# Changes to a minibinder against ribosomal protein uS7

The target is small ribosomal subunit protein uS7 from Mycoplasmopsis pulmonis.

Target sequence: MSRKHKAPIRTVLADPVFNMVVVTKLVNTIMLDGKKSIAQNIVYSAFDIIKEKTGREPYEVFQEALNNITPLLEIRTRRIGGSNYQVPTEVSKRRQQTLSLRWLTNYARLRNEKTMDLRLANEIIDASNKTGGAIKKREDTHKMAEANRAFAHFRW

Starting binder sequence: QRYPSNVSADEQDEVLQALIKAYIRYRNEGYSPEEARDRTLEELKRSSPPKYTEGMILMLDEIKRAVQ

In silico complex, binder last:
Amino acid sequence: MSRKHKAPIRTVLADPVFNMVVVTKLVNTIMLDGKKSIAQNIVYSAFDIIKEKTGREPYEVFQEALNNITPLLEIRTRRIGGSNYQVPTEVSKRRQQTLSLRWLTNYARLRNEKTMDLRLANEIIDASNKTGGAIKKREDTHKMAEANRAFAHFRW
Amino acid sequence: QRYPSNVSADEQDEVLQALIKAYIRYRNEGYSPEEARDRTLEELKRSSPPKYTEGMILMLDEIKRAVQ
Repeated sequence: MSRKHKAPIRTVLADPVFNMVVVTKLVNTIMLDGKKSIAQNIVYSAFDIIKEKTGREPYEVFQEALNNITPLLEIRTRRIGGSNYQVPTEVSKRRQQTLSLRWLTNYARLRNEKTMDLRLANEIIDASNKTGGAIKKREDTHKMAEANRAFAHFRW
Repeated sequence: QRYPSNVSADEQDEVLQALIKAYIRYRNEGYSPEEARDRTLEELKRSSPPKYTEGMILMLDEIKRAVQ
């Protein structure tokens, strides 16, 4: 029997607390060095903080935050006639979720709070209120896309 | 009025992306569309040949319209 030659298609299981796949994806996005249990503790502690600070169900605040962060457009470099162009491109539903989770995590890490659970909680709360670093990234990404669309047929 | 024919498509795109980024940055800092346009133009003029100025003005007017 030879070795297996193909990788299985990866599936993402629902998380054990909320039974939601998107929570597992957040854990995976936060995870460093394969340390899933540490990332899980950060996420669930952040959700506890959200409940304490807002009095609301954490998964609802989290879903609002993701919905608010979700980009519809992005810039991709395309090579056309030997030249590079910055082309606004609609973002697929799958990539929308990937980018929202990535931006949420990245901008949480840039915060000044002492612990990652607090950073993540505050970024989620801010994004649910349409503010914070991830929201700003979304807004700028859309502005860049719209500006470039205006120049699709206009050059010097 | 025509732009200089010796400005490559890649050079034009580089100038455009720099203008867009600077304009958005000034808007994010709280400047009005008119102030952001003026500040962006002054910033980029210092690092650009004078022959690009007319093109930058035209591009900035369109950027302002598109982004607000």

All structures and binding outcomes here are computed predictions, not measurements.

## Q17I

In the Q17I candidate, the predicted interaction with the target is much weaker than in the starting design. Gln17, on the binder's first helix, lies against target Gln86 and hydrogen-bonds to target Asn148. Isoleucine has no side-chain group that can make this bond, which may be why the candidate has no reliably predicted binding position. Gln17 stays.

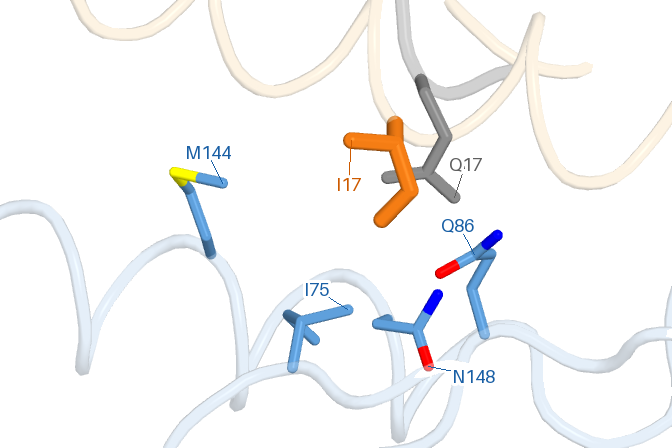
Q17I, with the old side chain in gray, the new one in orange, and target Ile75, Gln86, Met144 and Asn148 in blue. Throughout, dashed lines are the polar contacts of just the one model drawn; the description keeps to bonds found in a majority of the models.

## I24V and Y52F

Our calculations indicate that I24V with Y52F disfavors complex formation. Binder Ile24, on helix 1, rests on target Lys143 and Met144, while binder Tyr52, on helix 3, meets target Trp156. The changes remove a carbon from one and a hydroxyl from the other. The resulting complex is uncertain, and neither change can be blamed alone. Both are dropped.

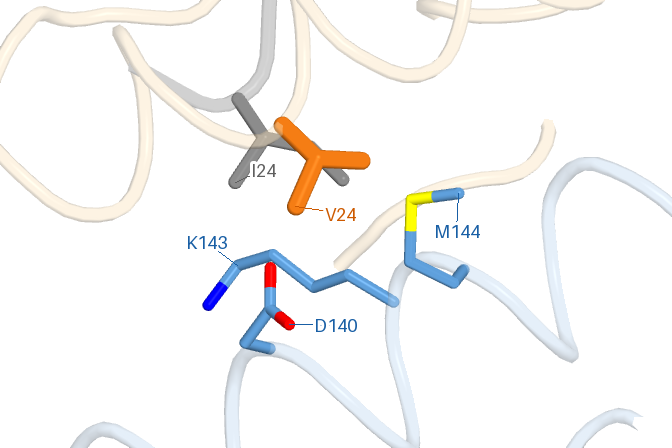
I24V beside target Asp140, Lys143 and Met144.

## D10L and I24M

The predicted binding verdict for D10L with I24M is much worse. Binder Asp10, on helix 1, only grazes target Ser83 and Asn84, and leucine removes its charge. At position 24, a flexible methionine replaces the branched isoleucine that sat against target Lys143 and Met144. No dependable arrangement emerges, and this candidate cannot separate the two effects. Neither change is kept.

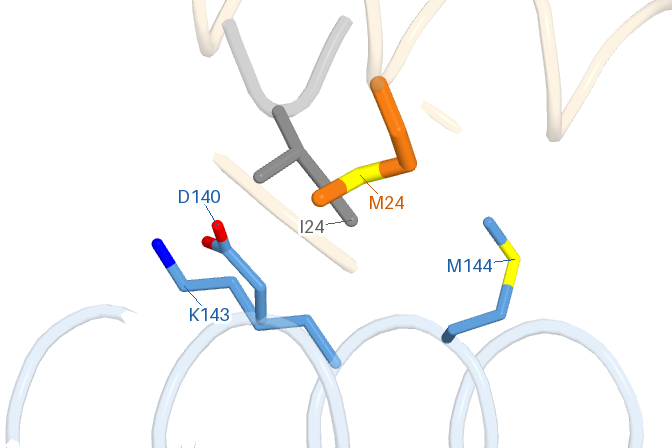
I24M with target Asp140, Lys143 and Met144.

## M59Y

With M59Y, the modelled interaction weakens. Met59, on the binder's third helix, fits against target Phe151 and Trp156. Methionine can bend around aromatic rings, whereas a rigid, bulkier tyrosine may fit them less well, although its contacts cannot be placed with confidence. Met59 stays.

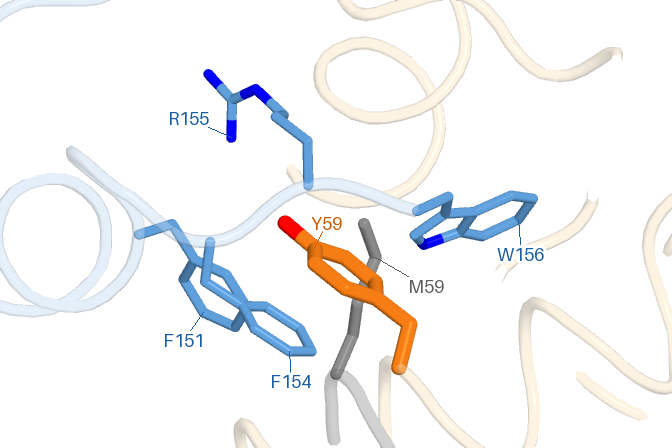
M59Y laid onto the earlier design's pose, with target Phe151, Phe154, Arg155 and Trp156.

## I24A

The calculations indicate that I24A strongly disfavors the complex, and they give no clear placement for the binder. Alanine's single methyl group is probably too short to cover target Met144 and the hydrocarbon stem of target Lys143 in place of isoleucine. Ile24 is retained.

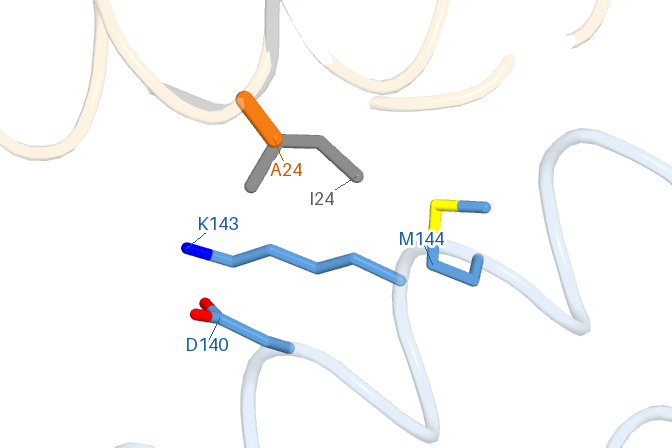
I24A overlaid on the earlier design's pose, near target Asp140, Lys143 and Met144.

## D13A

For D13A, the verdict is worse predicted binding. Binder Asp13, on helix 1, forms a hydrogen bond with target Gln86 and a salt bridge with target Arg155. Alanine can make neither, a plausible reason for the decline, though the new complex is too uncertain to inspect. Asp13 stays.

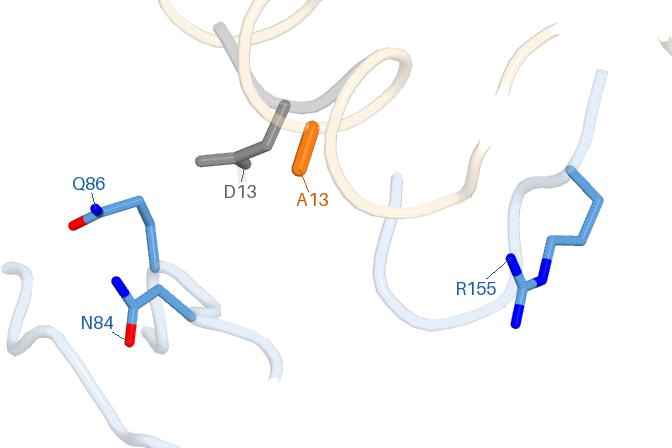
D13A beside target Asn84, Gln86 and Arg155.

## D10L

In the candidate carrying D10L alone, the predicted interaction is greatly weakened, and the binder's position becomes uncertain. The faint contact of binder Asp10 with target Ser83 and Asn84 does not explain so large a loss, though leucine may be a poor neighbor for these polar residues. D10L could therefore account for the earlier paired result, leaving the effect of I24M unknown. Asp10 stays.

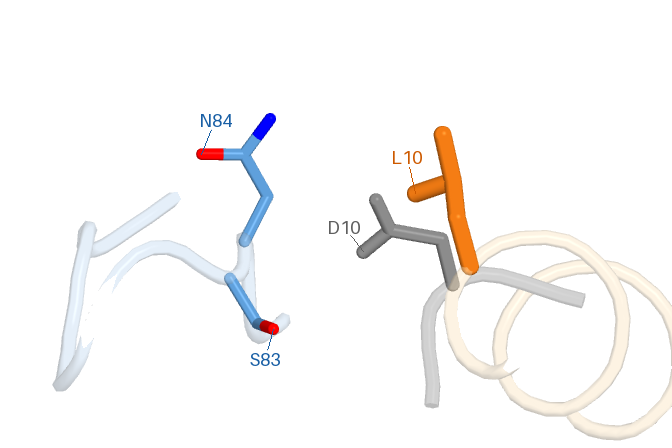
D10L laid onto the earlier design's pose, with target Ser83 and Asn84.

## V7L

Our calculations indicate that V7L is roughly neutral toward complex formation. Val7, in a binder loop, leans on target Trp156. Leucine only brushes that residue, and binder Tyr52 loses its contact with it too, suggesting that neither contact is essential. The starting design remains the best design so far.

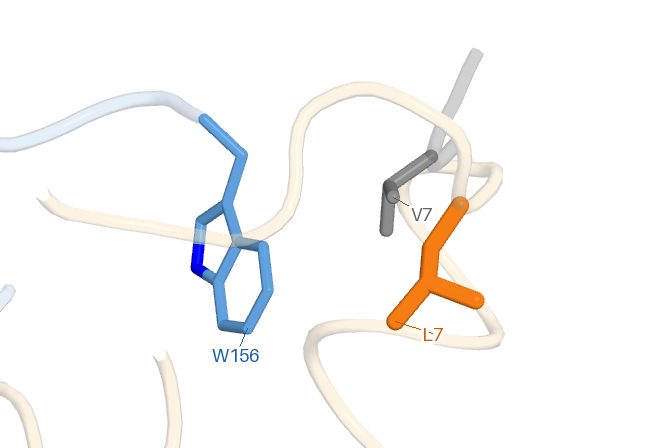
V7L next to target Trp156.

## Q17L

The computed verdict on Q17L is much worse binding, with no trustworthy geometry for the complex. Like isoleucine, leucine cannot replace the hydrogen bond from binder Gln17 to target Asn148. Two differently shaped hydrophobic residues fare alike, which suggests that the polar amide is what matters beside target Gln86 and Asn148. The change is dropped.

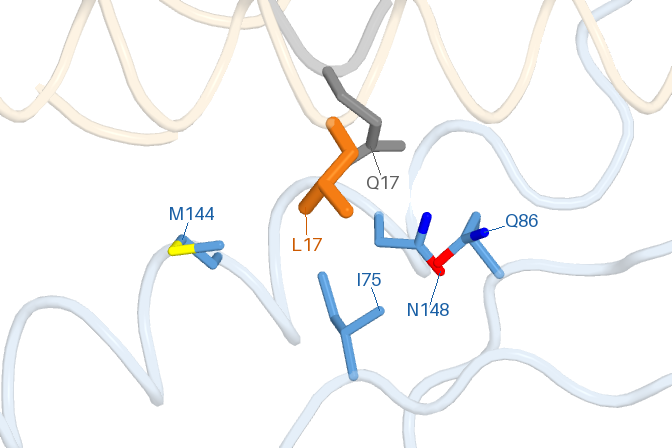
Q17L among target Ile75, Gln86, Met144 and Asn148.

## Q12L

In the Q12L candidate, the predicted interaction is strengthened. Binder Gln12, on helix 1, touches target Trp156 and hydrogen-bonds to its backbone. Leucine gives up the bond but keeps the packing, while binder Val7, Val15 and Tyr52 lose their contacts with the same tryptophan.

The contacts alone do not explain the gain, but a nonpolar side chain may suit the broad indole ring better than an amide does. This candidate becomes the best design so far, and Q12L is carried forward.

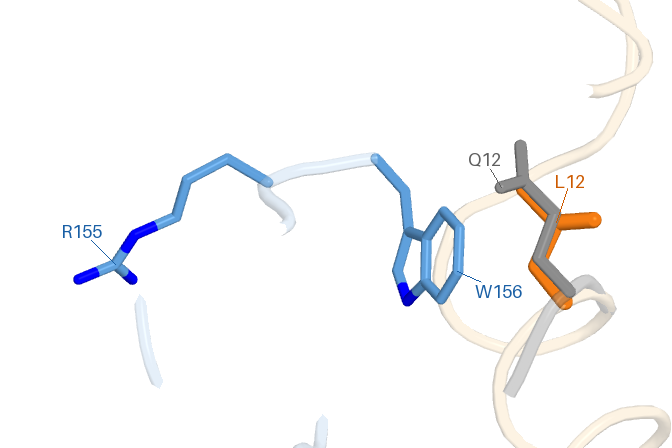
Q12L with target Arg155 and Trp156.

## I20T

The calculations indicate that I20T strongly disfavors complex formation. Binder Ile20, on helix 1, sits on target Met144 and Ala147, a nonpolar patch of helix. Threonine is also branched, but smaller and polar, so it probably covers less of the patch and brings a hydroxyl that is costly to bury. No convincing bound arrangement is found, and Ile20 stays.

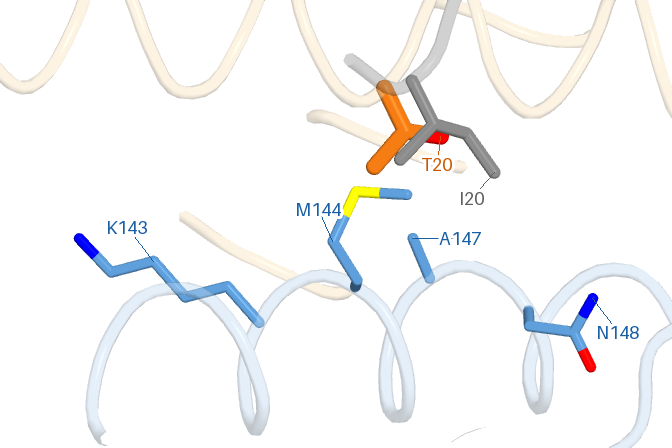
I20T beside target Lys143, Met144, Ala147 and Asn148.

## A9T

The predicted binding verdict for A9T is worse. In the best design so far, Ala9 on helix 1 nestles against target Trp156. Threonine loses this contact and only skims target Ser83, so the likely cost is lost packing with little in return. Ala9 is retained.

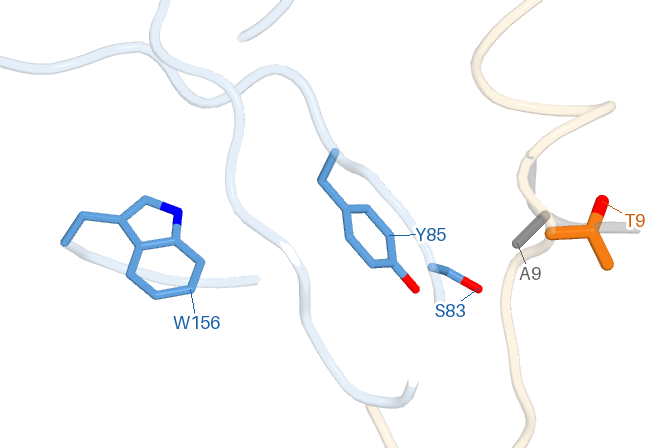
A9T with target Ser83, Tyr85 and Trp156.

## V67D

With V67D, the modelled interaction is far weaker. Binder Val67, on helix 3, lies against target Lys143 and Ala147. Aspartate might seem a natural partner for lysine, but the binder can no longer be placed reliably. The site probably calls for nonpolar contact with the alanine and the lysine's stem, where a carboxylate would be poorly solvated. The change is dropped.

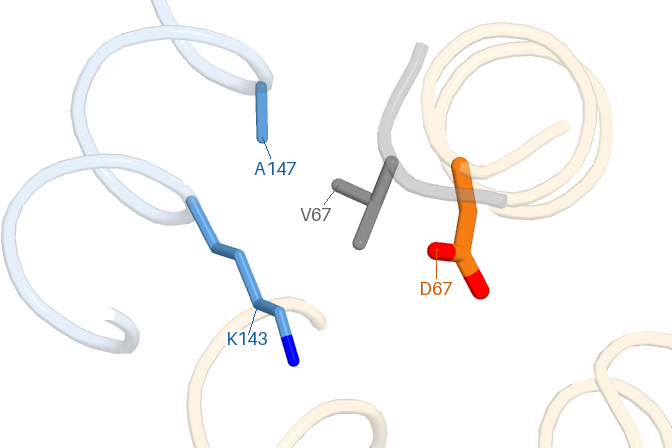
V67D overlaid on the earlier design's pose, with target Lys143 and Ala147.

## V67L

Our calculations indicate that V67L favors complex formation. Leucine keeps valine's contacts with target Lys143 and Ala147 and also reaches target Glu146. The longer hydrophobic side chain appears to cover more of the target helix. V67L joins Q12L in the best design so far.

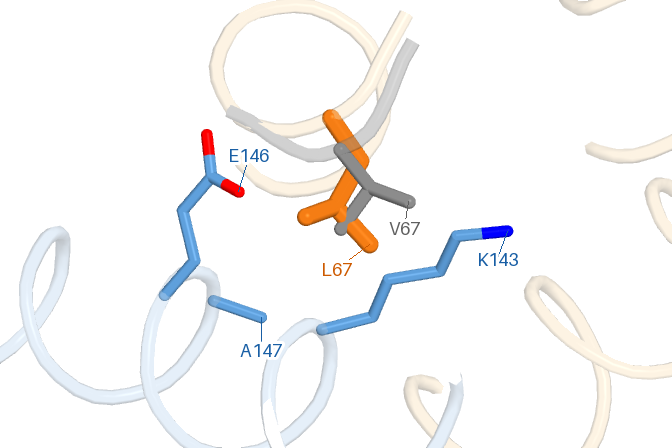
V67L beside target Lys143, Glu146 and Ala147.

## G55A and A66V

For G55A with A66V, the verdict is improved predicted binding. Both lie on the binder's third helix. Ala66 scarcely reaches target Glu146 and Ala150, whereas valine settles against both. Position 55 has no consistent target contact before or after, although alanine generally stabilizes a helix better than glycine. The gain could come from packing, helix stability or both, and the two changes are carried forward together.

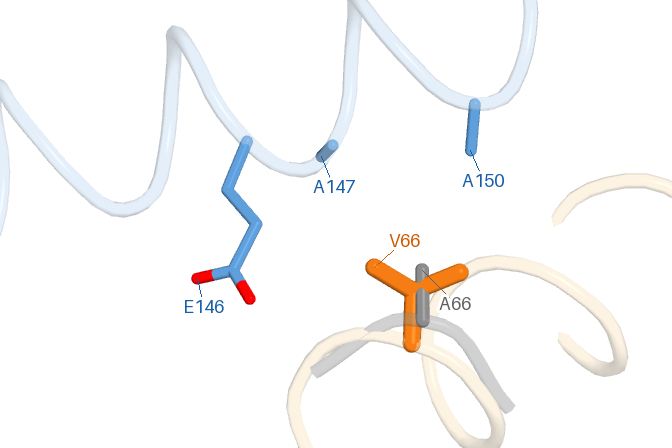
A66V with target Glu146, Ala147 and Ala150.

## I24V

In the candidate adding I24V alone, the predicted interaction is greatly weakened. In the best design so far, Ile24 spans target Asp140, Lys143 and Met144. Valine keeps the first two but loses Met144, and a new contact between binder Gln1 and target Phe154 does not compensate. Isoleucine's extra carbon seems important for reaching the methionine, and Ile24 stays.

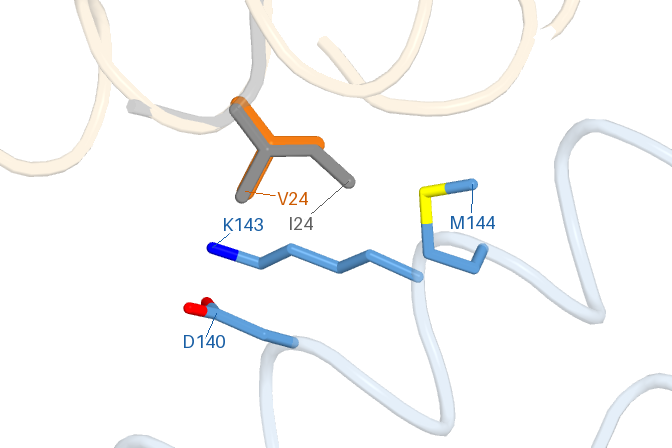
I24V near target Asp140, Lys143 and Met144.

## A9V and I24H

The calculations indicate that A9V with I24H strongly disfavors the complex. Binder Val9 keeps alanine's contact with target Trp156 and adds target Tyr85. Binder His24 still meets target Asp140, Lys143 and Met144, and gains a hydrogen bond to Asp140.

Elsewhere, binder Asn28 loses its own hydrogen bond to that aspartate, binder Lys21 leaves target Met144, and binder Leu67 leaves target Glu146. Histidine may be displacing its neighbors, but its effect cannot be separated from that of A9V. Neither change is kept.

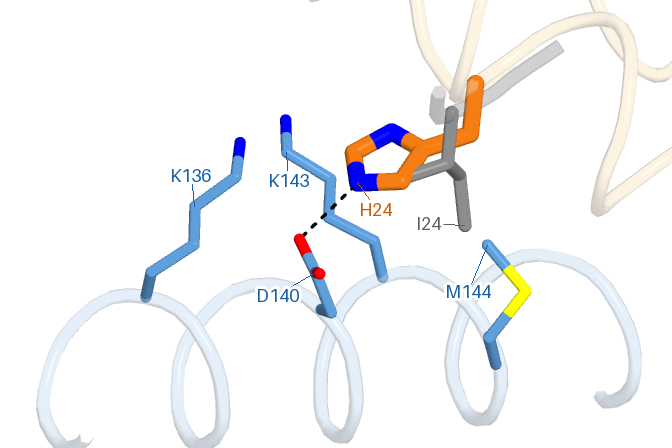
I24H among target Lys136, Asp140, Lys143 and Met144.

## The final design and what the target wants

The best design overall carries Q12L, G55A, A66V and V67L. Its predicted binding is far better than that of the starting design, and its interface is modelled with confidence.

Final binder sequence: QRYPSNVSADELDEVLQALIKAYIRYRNEGYSPEEARDRTLEELKRSSPPKYTEAMILMLDEIKRVLQ

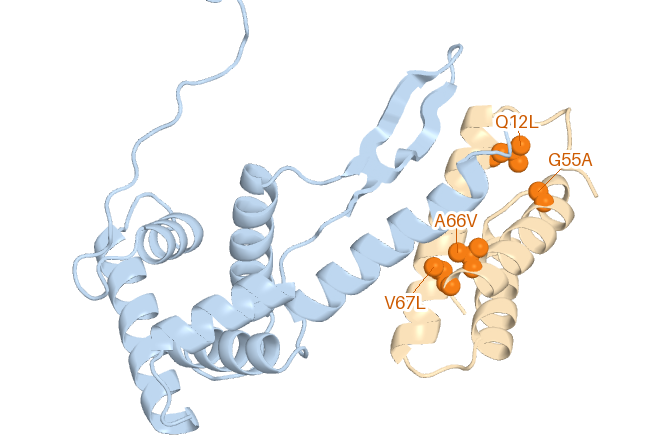
The whole final complex, with the target in pale blue, the binder in pale orange and the side chains that differ from the start as orange spheres.

The predictions favor nonpolar side chains around the target's aromatic end. Binder Ala9 and Leu12 meet target Trp156, binder Leu16 and Met59 bridge target Phe151 and Trp156, and binder Ile63 lies on Phe151 alongside Glu62. Binder Tyr3 adds contact with target Phe154 and Trp156. Threonine at position 9 and tyrosine at 59 are disfavored, while position 7 tolerates leucine.

Along the target helix from Asp140 to Ala150, the predictions favor hydrophobic side chains with enough reach: isoleucine at binder positions 20 and 24 and leucine at 67. Valine at 66 is favored together with alanine at 55. Shortening position 24, or placing threonine at 20 or aspartate at 67, carries a large predicted cost.

The predictions also favor keeping the binder's polar contacts. In the final complex, binder Asp10 hydrogen-bonds to the backbone of target Asn84, binder Asp13 to target Gln86, binder Gln17 to target Asn148, and binder Asn28 to target Asp140. Position 28 is untested, but every nonpolar replacement tried at 10, 13 or 17 lowers predicted binding, so these positions are best left able to form their hydrogen bonds.